Q: What surface does this nanobody cover on its target, a DUF1905 domain-containing protein from Sphingomonadales?

Target sequence: METIRHTAPLWRWSGSSGGNWFFITIDGEAGEMLSATRLMRRLETGTVRGFGSMRVFARIGESRWSTSVFPQKEGGWLLPVKASIRCAEEIGEGDRVELALEF

Starting nanobody: EVQLVESGGGLVQPGRSLTLSCAASGFISGTIATGWYRQAPGKQRELVALISITGTDYADSVKGRFTISRDNAKNSIYLQMNSLRPEDTALYYCAKGVWVEDEDGDTFYDYWGQGTQVTVSS

A model of the two together, with the target as the first chain:
Amino acid sequence: METIRHTAPLWRWSGSSGGNWFFITIDGEAGEMLSATRLMRRLETGTVRGFGSMRVFARIGESRWSTSVFPQKEGGWLLPVKASIRCAEEIGEGDRVELALEF
Amino acid sequence: EVQLVESGGGLVQPGRSLTLSCAASGFISGTIATGWYRQAPGKQRELVALISITGTDYADSVKGRFTISRDNAKNSIYLQMNSLRPEDTALYYCAKGVWVEDEDGDTFYDYWGQGTQVTVSS
Repeated sequence: METIRHTAPLWRWSGSSGGNWFFITIDGEAGEMLSATRLMRRLETGTVRGFGSMRVFARIGESRWSTSVFPQKEGGWLLPVKASIRCAEEIGEGDRVELALEF
Repeated sequence: EVQLVESGGGLVQPGRSLTLSCAASGFISGTIATGWYRQAPGKQRELVALISITGTDYADSVKGRFTISRDNAKNSIYLQMNSLRPEDTALYYCAKGVWVEDEDGDTFYDYWGQGTQVTVSS
């Protein structure tokens, strides 16, 4: 199990269904750790999850939850942050968010 | 619940075109990615084309030849395949990535169709 810490802005994306989705981009050293771990798991098992996702345990402030991160072509990973977490931690679009991921 | 059904596969000669269709039935909330994968005999399944939050993306081997599109009103996605090559021979799967809330938290789940065979041979 690997653990990373990261700080980055929360940003908003409007989906085709009309909903708002909120993400944090995991790049830099943290993103490289995720990518290296995925490569190692692919080499060990010969398989990858659909769309390249990885399951993680996330922590922001006092909130802890299980979710997945989604890789980007240009590098880095996307962490979705659901409304209940945003409400509990009082974070919104543009806020810089400290987080931890275990994977 | 949710079913993805691919159609449009077949046997074609090199240089020809095919259009694959994928119809989704049932209600799908939370779709953030949709795309096409393929698997040739003896090879790992690979991404072909993807529509996601960051836009549209293609495997390098199909750039310029394949085009993914989506019709939200029909709940369908398409793959236009031009200038087909024998190397494109594979079982093609439609897939959707969906954000699902479950007992342990939220996660992305993937839904897959059964696949449609494309064979490119002279």

A: It covers a set of strands rich in aromatic residues, along with nearby loops. With each chain numbered sequentially, not by an antibody scheme, the target's strands present W13, W21, F23 and F70 to the binder's CDR loops. Target loop residue F51 lies against binder A33, Y37, L50 and A95. All structures and binding outcomes here are computed predictions, not measurements.

Q: What does F108Y do in the binder's CDR3?

A: Predicted binding is unchanged. F108 rests on target F70, whereas the tyrosine lies against target S53 and hydrogen-bonds with R49 and the backbone of G50. The new contacts may simply offset the lost one. The starting design remains the template, meaning the best design so far.

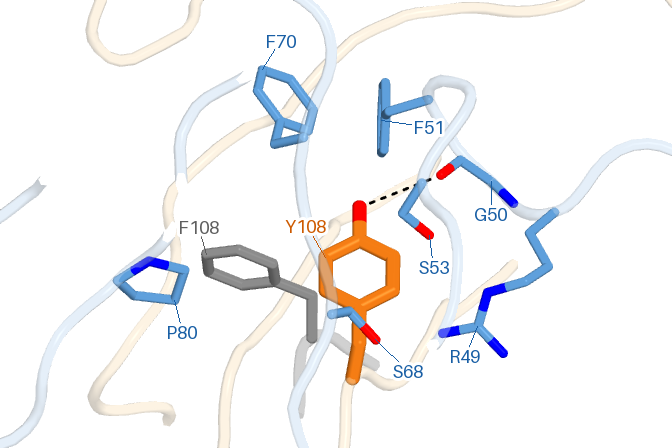
F108Y, with the old side chain in gray, the new one in orange, and target residues including R49, G50, S53 and F70 in blue. Dashes in these pictures mark polar contacts in a single prediction; only those that persist from model to model count as bonds in the text.

Q: And T107S, next door?

A: The modelled interaction stays about the same, so T107 is kept. Threonine and serine both only graze target R55, which probably leaves little to gain or lose.

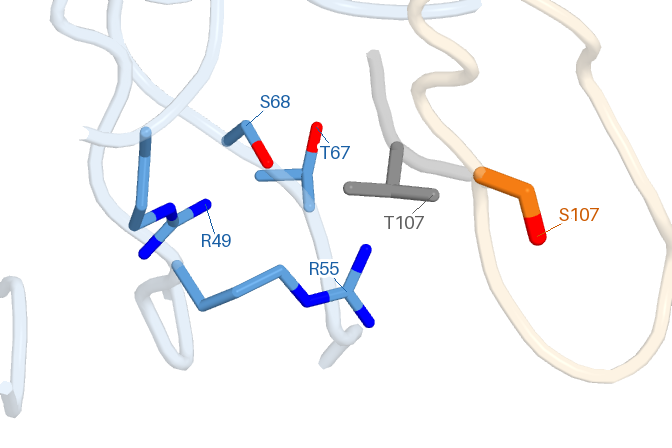
T107S with target R49, R55, T67 and S68.

Q: How does W99Y in CDR3 fare?

A: Predicted binding is improved, and this variant becomes the template. Tyrosine keeps the tryptophan's contacts with target W21 and P80, reaches F70 and adds a hydrogen bond to T67. An aromatic ring tipped with a hydroxyl seems to suit this mixed nonpolar and polar patch.

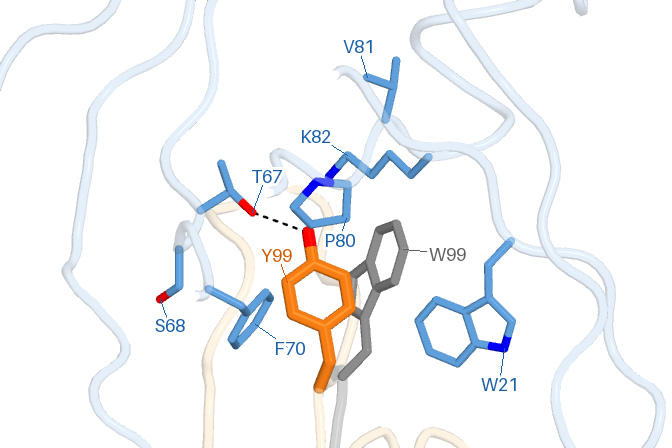
W99Y with target W21, T67, F70 and P80.

Q: What about I32L in CDR1?

A: It leaves predicted binding unchanged, and I32 stays. Both side chains touch target W21 and F70. Leucine also reaches F23, while binder D102 loses its backbone hydrogen bond to target K82. The two hydrophobic isomers appear to serve about equally well.

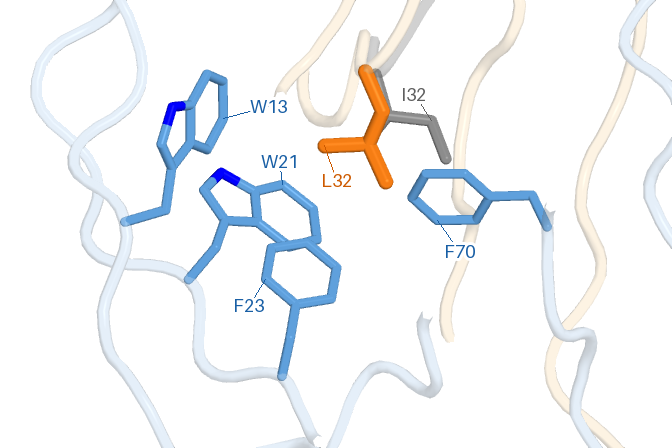
I32L with target W13, W21, F23 and F70.

Q: What happens with G55S in CDR2?

A: The modelled interaction is no stronger or weaker, so glycine remains. It has no consistent target contact, and serine only brushes target K73. Binder T54 gains a contact with target W11, without evident benefit.

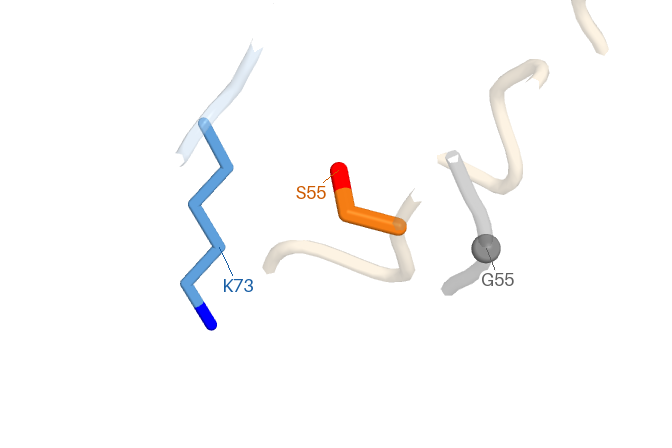
G55S with target K73.

Q: And D102Y in CDR3?

A: Predicted binding holds level, and the template keeps D102. Either residue hydrogen-bonds to target K82 through its own backbone, which probably explains why such different side chains are tolerated.

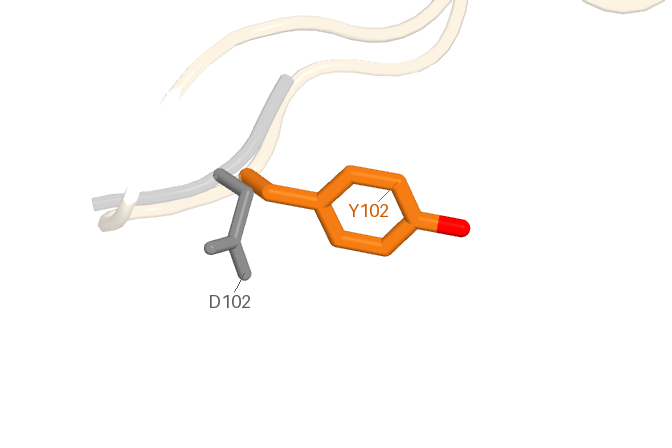
D102Y, with no target residue near enough to be drawn.

Q: What does D106S do in the same loop?

A: This variant is expected to bind about as well as the template, so D106 stays. Aspartate forms a salt bridge with target K82 and a backbone-to-backbone hydrogen bond with target S66. Serine gives up the salt bridge but keeps the S66 bond, adds a backbone hydrogen bond to T67 and touches P80. The salt bridge therefore looks replaceable.

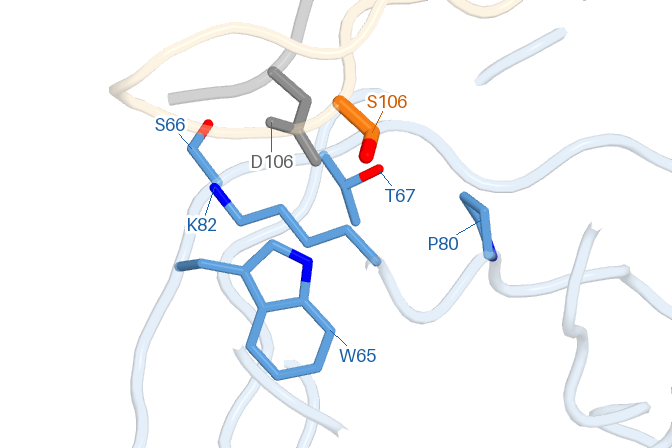
D106S with target S66, T67, P80 and K82.

Q: How about I53R in CDR2?

A: The modelled interaction gets weaker, and the substitution is dropped. Isoleucine nestles against target W13, F23 and L78. Arginine keeps these and adds contact with W11, hydrogen bonds to W13 and Q72, and a salt bridge with E74. The contacts alone don't explain the loss, though placing a long, charged side chain in a hydrophobic patch may cost more than the new bonds repay.

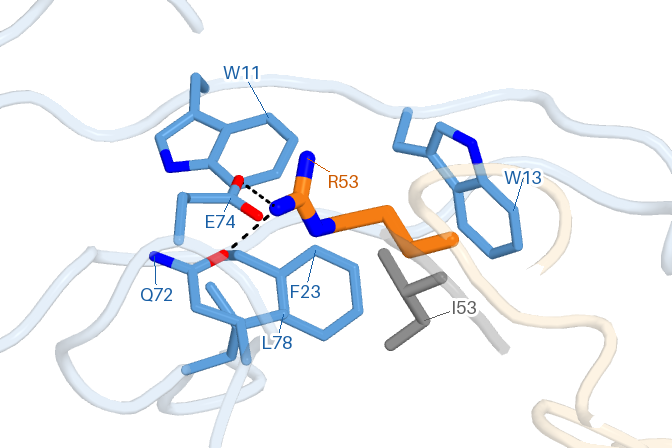
I53R with target W11, W13, F23, Q72, E74 and L78.

Q: What comes of I32S in CDR1?

A: Predicted binding is greatly reduced, so I32 is retained. Isoleucine lies against target W21 and F70, but the serine variant cannot be placed reliably on the target, leaving its contacts unknown. A small polar side chain plausibly fails to cover aromatic rings that both isoleucine and leucine can reach.

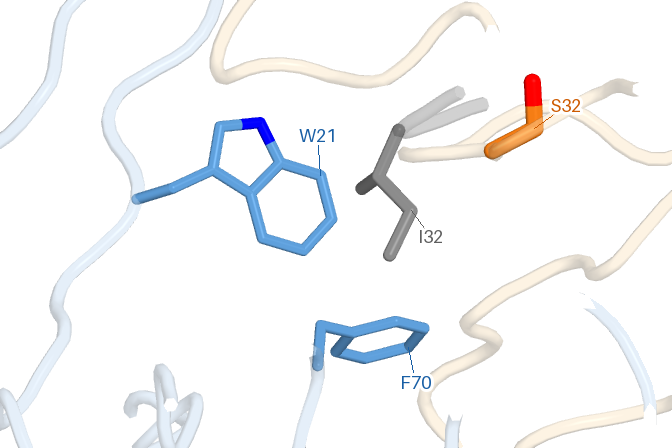
I32S with target W21 and F70.

Q: And T54N in CDR2?

A: There is no real change in predicted binding, and T54 stays. Asparagine preserves the contact with target Q72 and adds a hydrogen bond to the backbone of P71. That bond may only replace one the same groups could make with water.

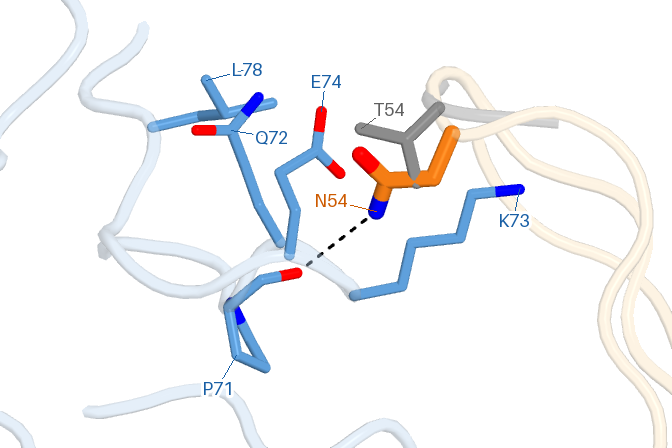
T54N with target P71, Q72, K73 and L78.

Q: What does I32Y do in CDR1?

A: The modelled interaction is about as strong as before, so the template keeps isoleucine. Tyrosine retains target W21 and F70 and adds F51, while binder Y99 and F108 lose contact with F70 and F51 respectively. Taken with the leucine and serine variants, this suggests that position 32 needs hydrophobic bulk more than one exact shape.

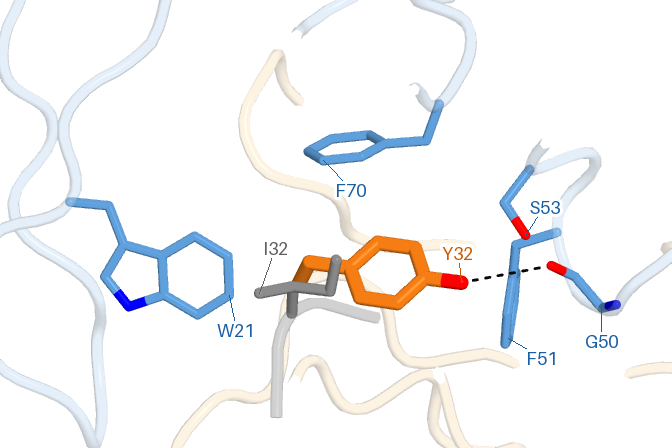
I32Y with target W21, F51 and F70.

Q: How does D106K in CDR3 fare?

A: This variant is expected to be a weaker binder and is set aside. Lysine touches target W21, P80 and K82, but loses both the salt bridge to K82 and the backbone pairing with S66. Since serine manages without the salt bridge, the likelier causes are the missing S66 bond and a positive charge beside target K82.

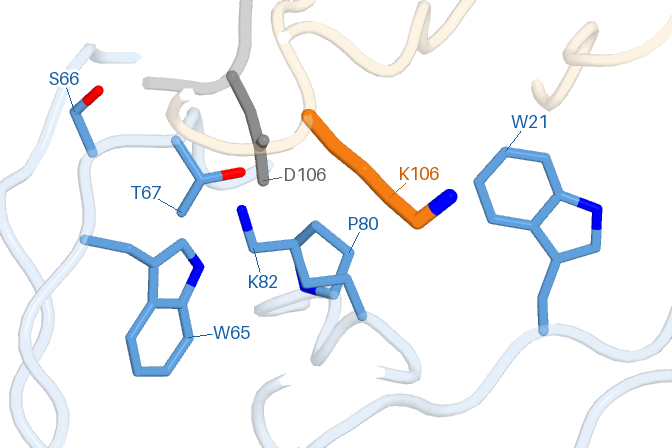
D106K with target W21, S66, T67, P80 and K82.

Q: What about T107I?

A: Predicted binding is unchanged, and T107 remains. Neither residue makes lasting contact with the target, so the added hydrophobic surface apparently has nothing to cover.

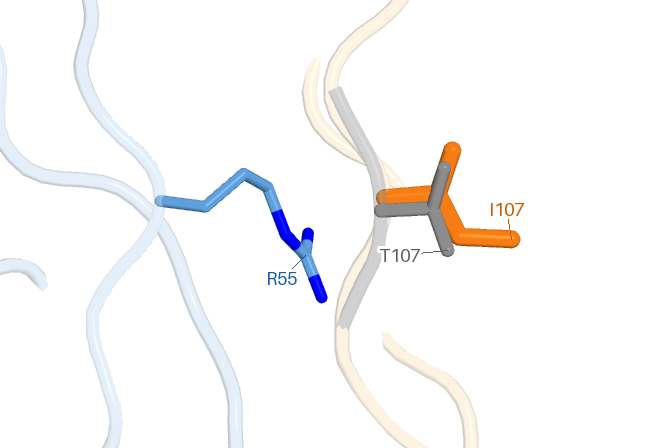
T107I with target R55.

Q: And D57W in CDR2?

A: It is expected to bind much like the template, which keeps D57. Aspartate lies against target K73 and forms a salt bridge with it, while tryptophan keeps only the packing. Either the charge pair contributes little, or a ring alongside the lysine makes up for it.

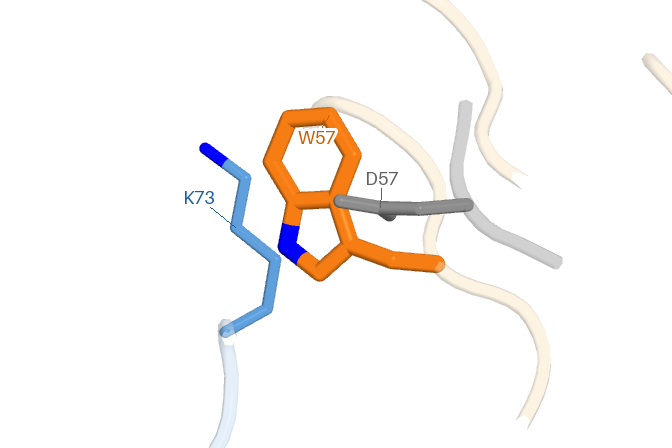
D57W with target K73.

Q: What happens with E101I in CDR3?

A: The modelled interaction holds steady, so E101 stays. Glutamate and isoleucine both lean on target K82, suggesting that this contact does not depend on a negative charge.

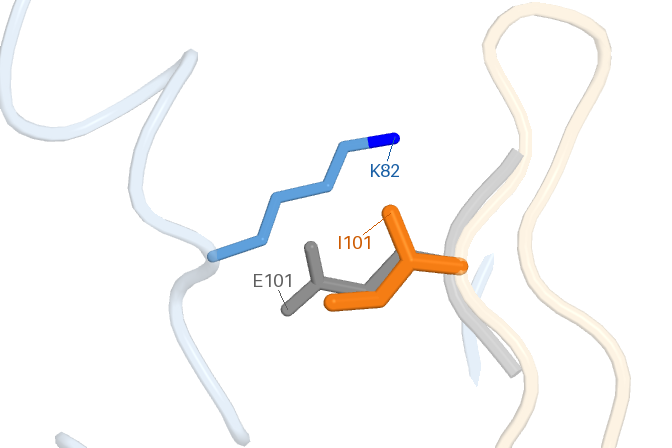
E101I with target K82.

Q: What does I53P do in CDR2?

A: The modelled interaction gets stronger, and P53 joins Y99 in the template. Proline keeps target W13, F23 and L78 and adds W11. Binder I32 now reaches target W13 and F23, and binder T54 reaches L78, although Y99 loses target F70 and D102 loses its bond to K82. Arginine also reaches W11, so that contact alone is an unlikely explanation. The compact, nonpolar proline ring may shape the loop and let its neighbors settle closer.

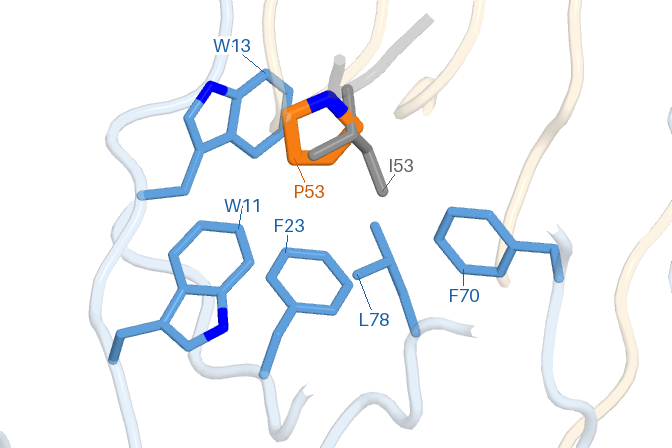
I53P with target W11, W13, F23, F70 and L78.

Q: How about A33L in CDR1?

A: Predicted binding is improved, and the substitution is carried into the template. Alanine touches only target F51, whereas leucine spans F51 and F70. Binder D102 also regains its backbone hydrogen bond to target K82. The larger hydrophobic side chain probably fills space between the two rings.

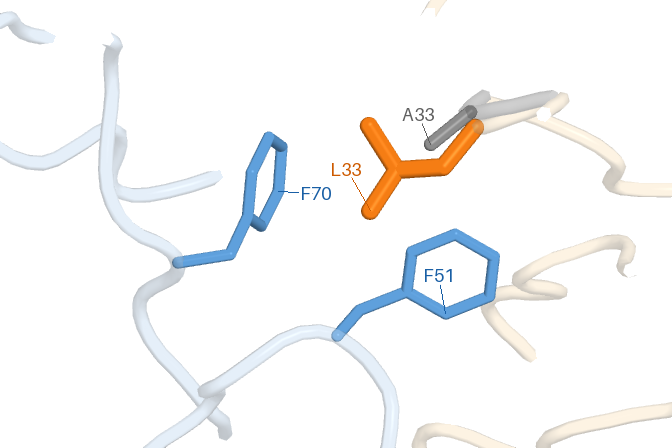
A33L with target F51 and F70.

Q: Which design comes out best overall?

A: The one combining A33L, I53P and W99Y. It is expected to be a much stronger binder than the starting nanobody, and its interface is predicted with confidence.

Final sequence: EVQLVESGGGLVQPGRSLTLSCAASGFISGTILTGWYRQAPGKQRELVALISPTGTDYADSVKGRFTISRDNAKNSIYLQMNSLRPEDTALYYCAKGVYVEDEDGDTFYDYWGQGTQVTVSS

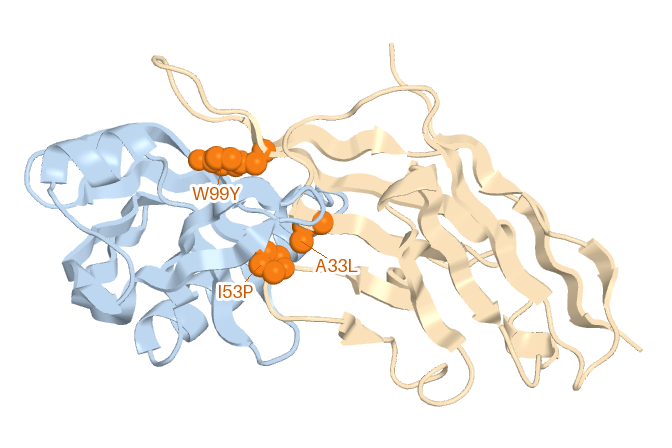
The whole final complex, with the target in pale blue, the binder in pale orange and the side chains that differ from the start as orange spheres.

Q: So what does this target want from a binder?

A: The predictions favor close nonpolar packing on its aromatic surface. In the binder, that means a sizeable hydrophobic residue at 32 against target W21 and F70, leucine at 33 across F51 and F70, and proline at 53 against W11, W13, F23 and L78. At 99 they favor tyrosine, which rests on target W21 and P80 and offers a hydrogen bond. Binder Y37, L50 and A95 also surround target F51, though no variant tests them.

At binder position 106, aspartate and serine both preserve the backbone pairing with target S66 and fare alike. The substitutions at 54, 55, 57, 101, 102, 107 and 108 make little predicted difference, and extra hydrogen bonds or salt bridges are no guarantee of a gain. The predictions argue against a small polar residue at 32, a long charged one at 53, and a positive charge at 106 beside target K82.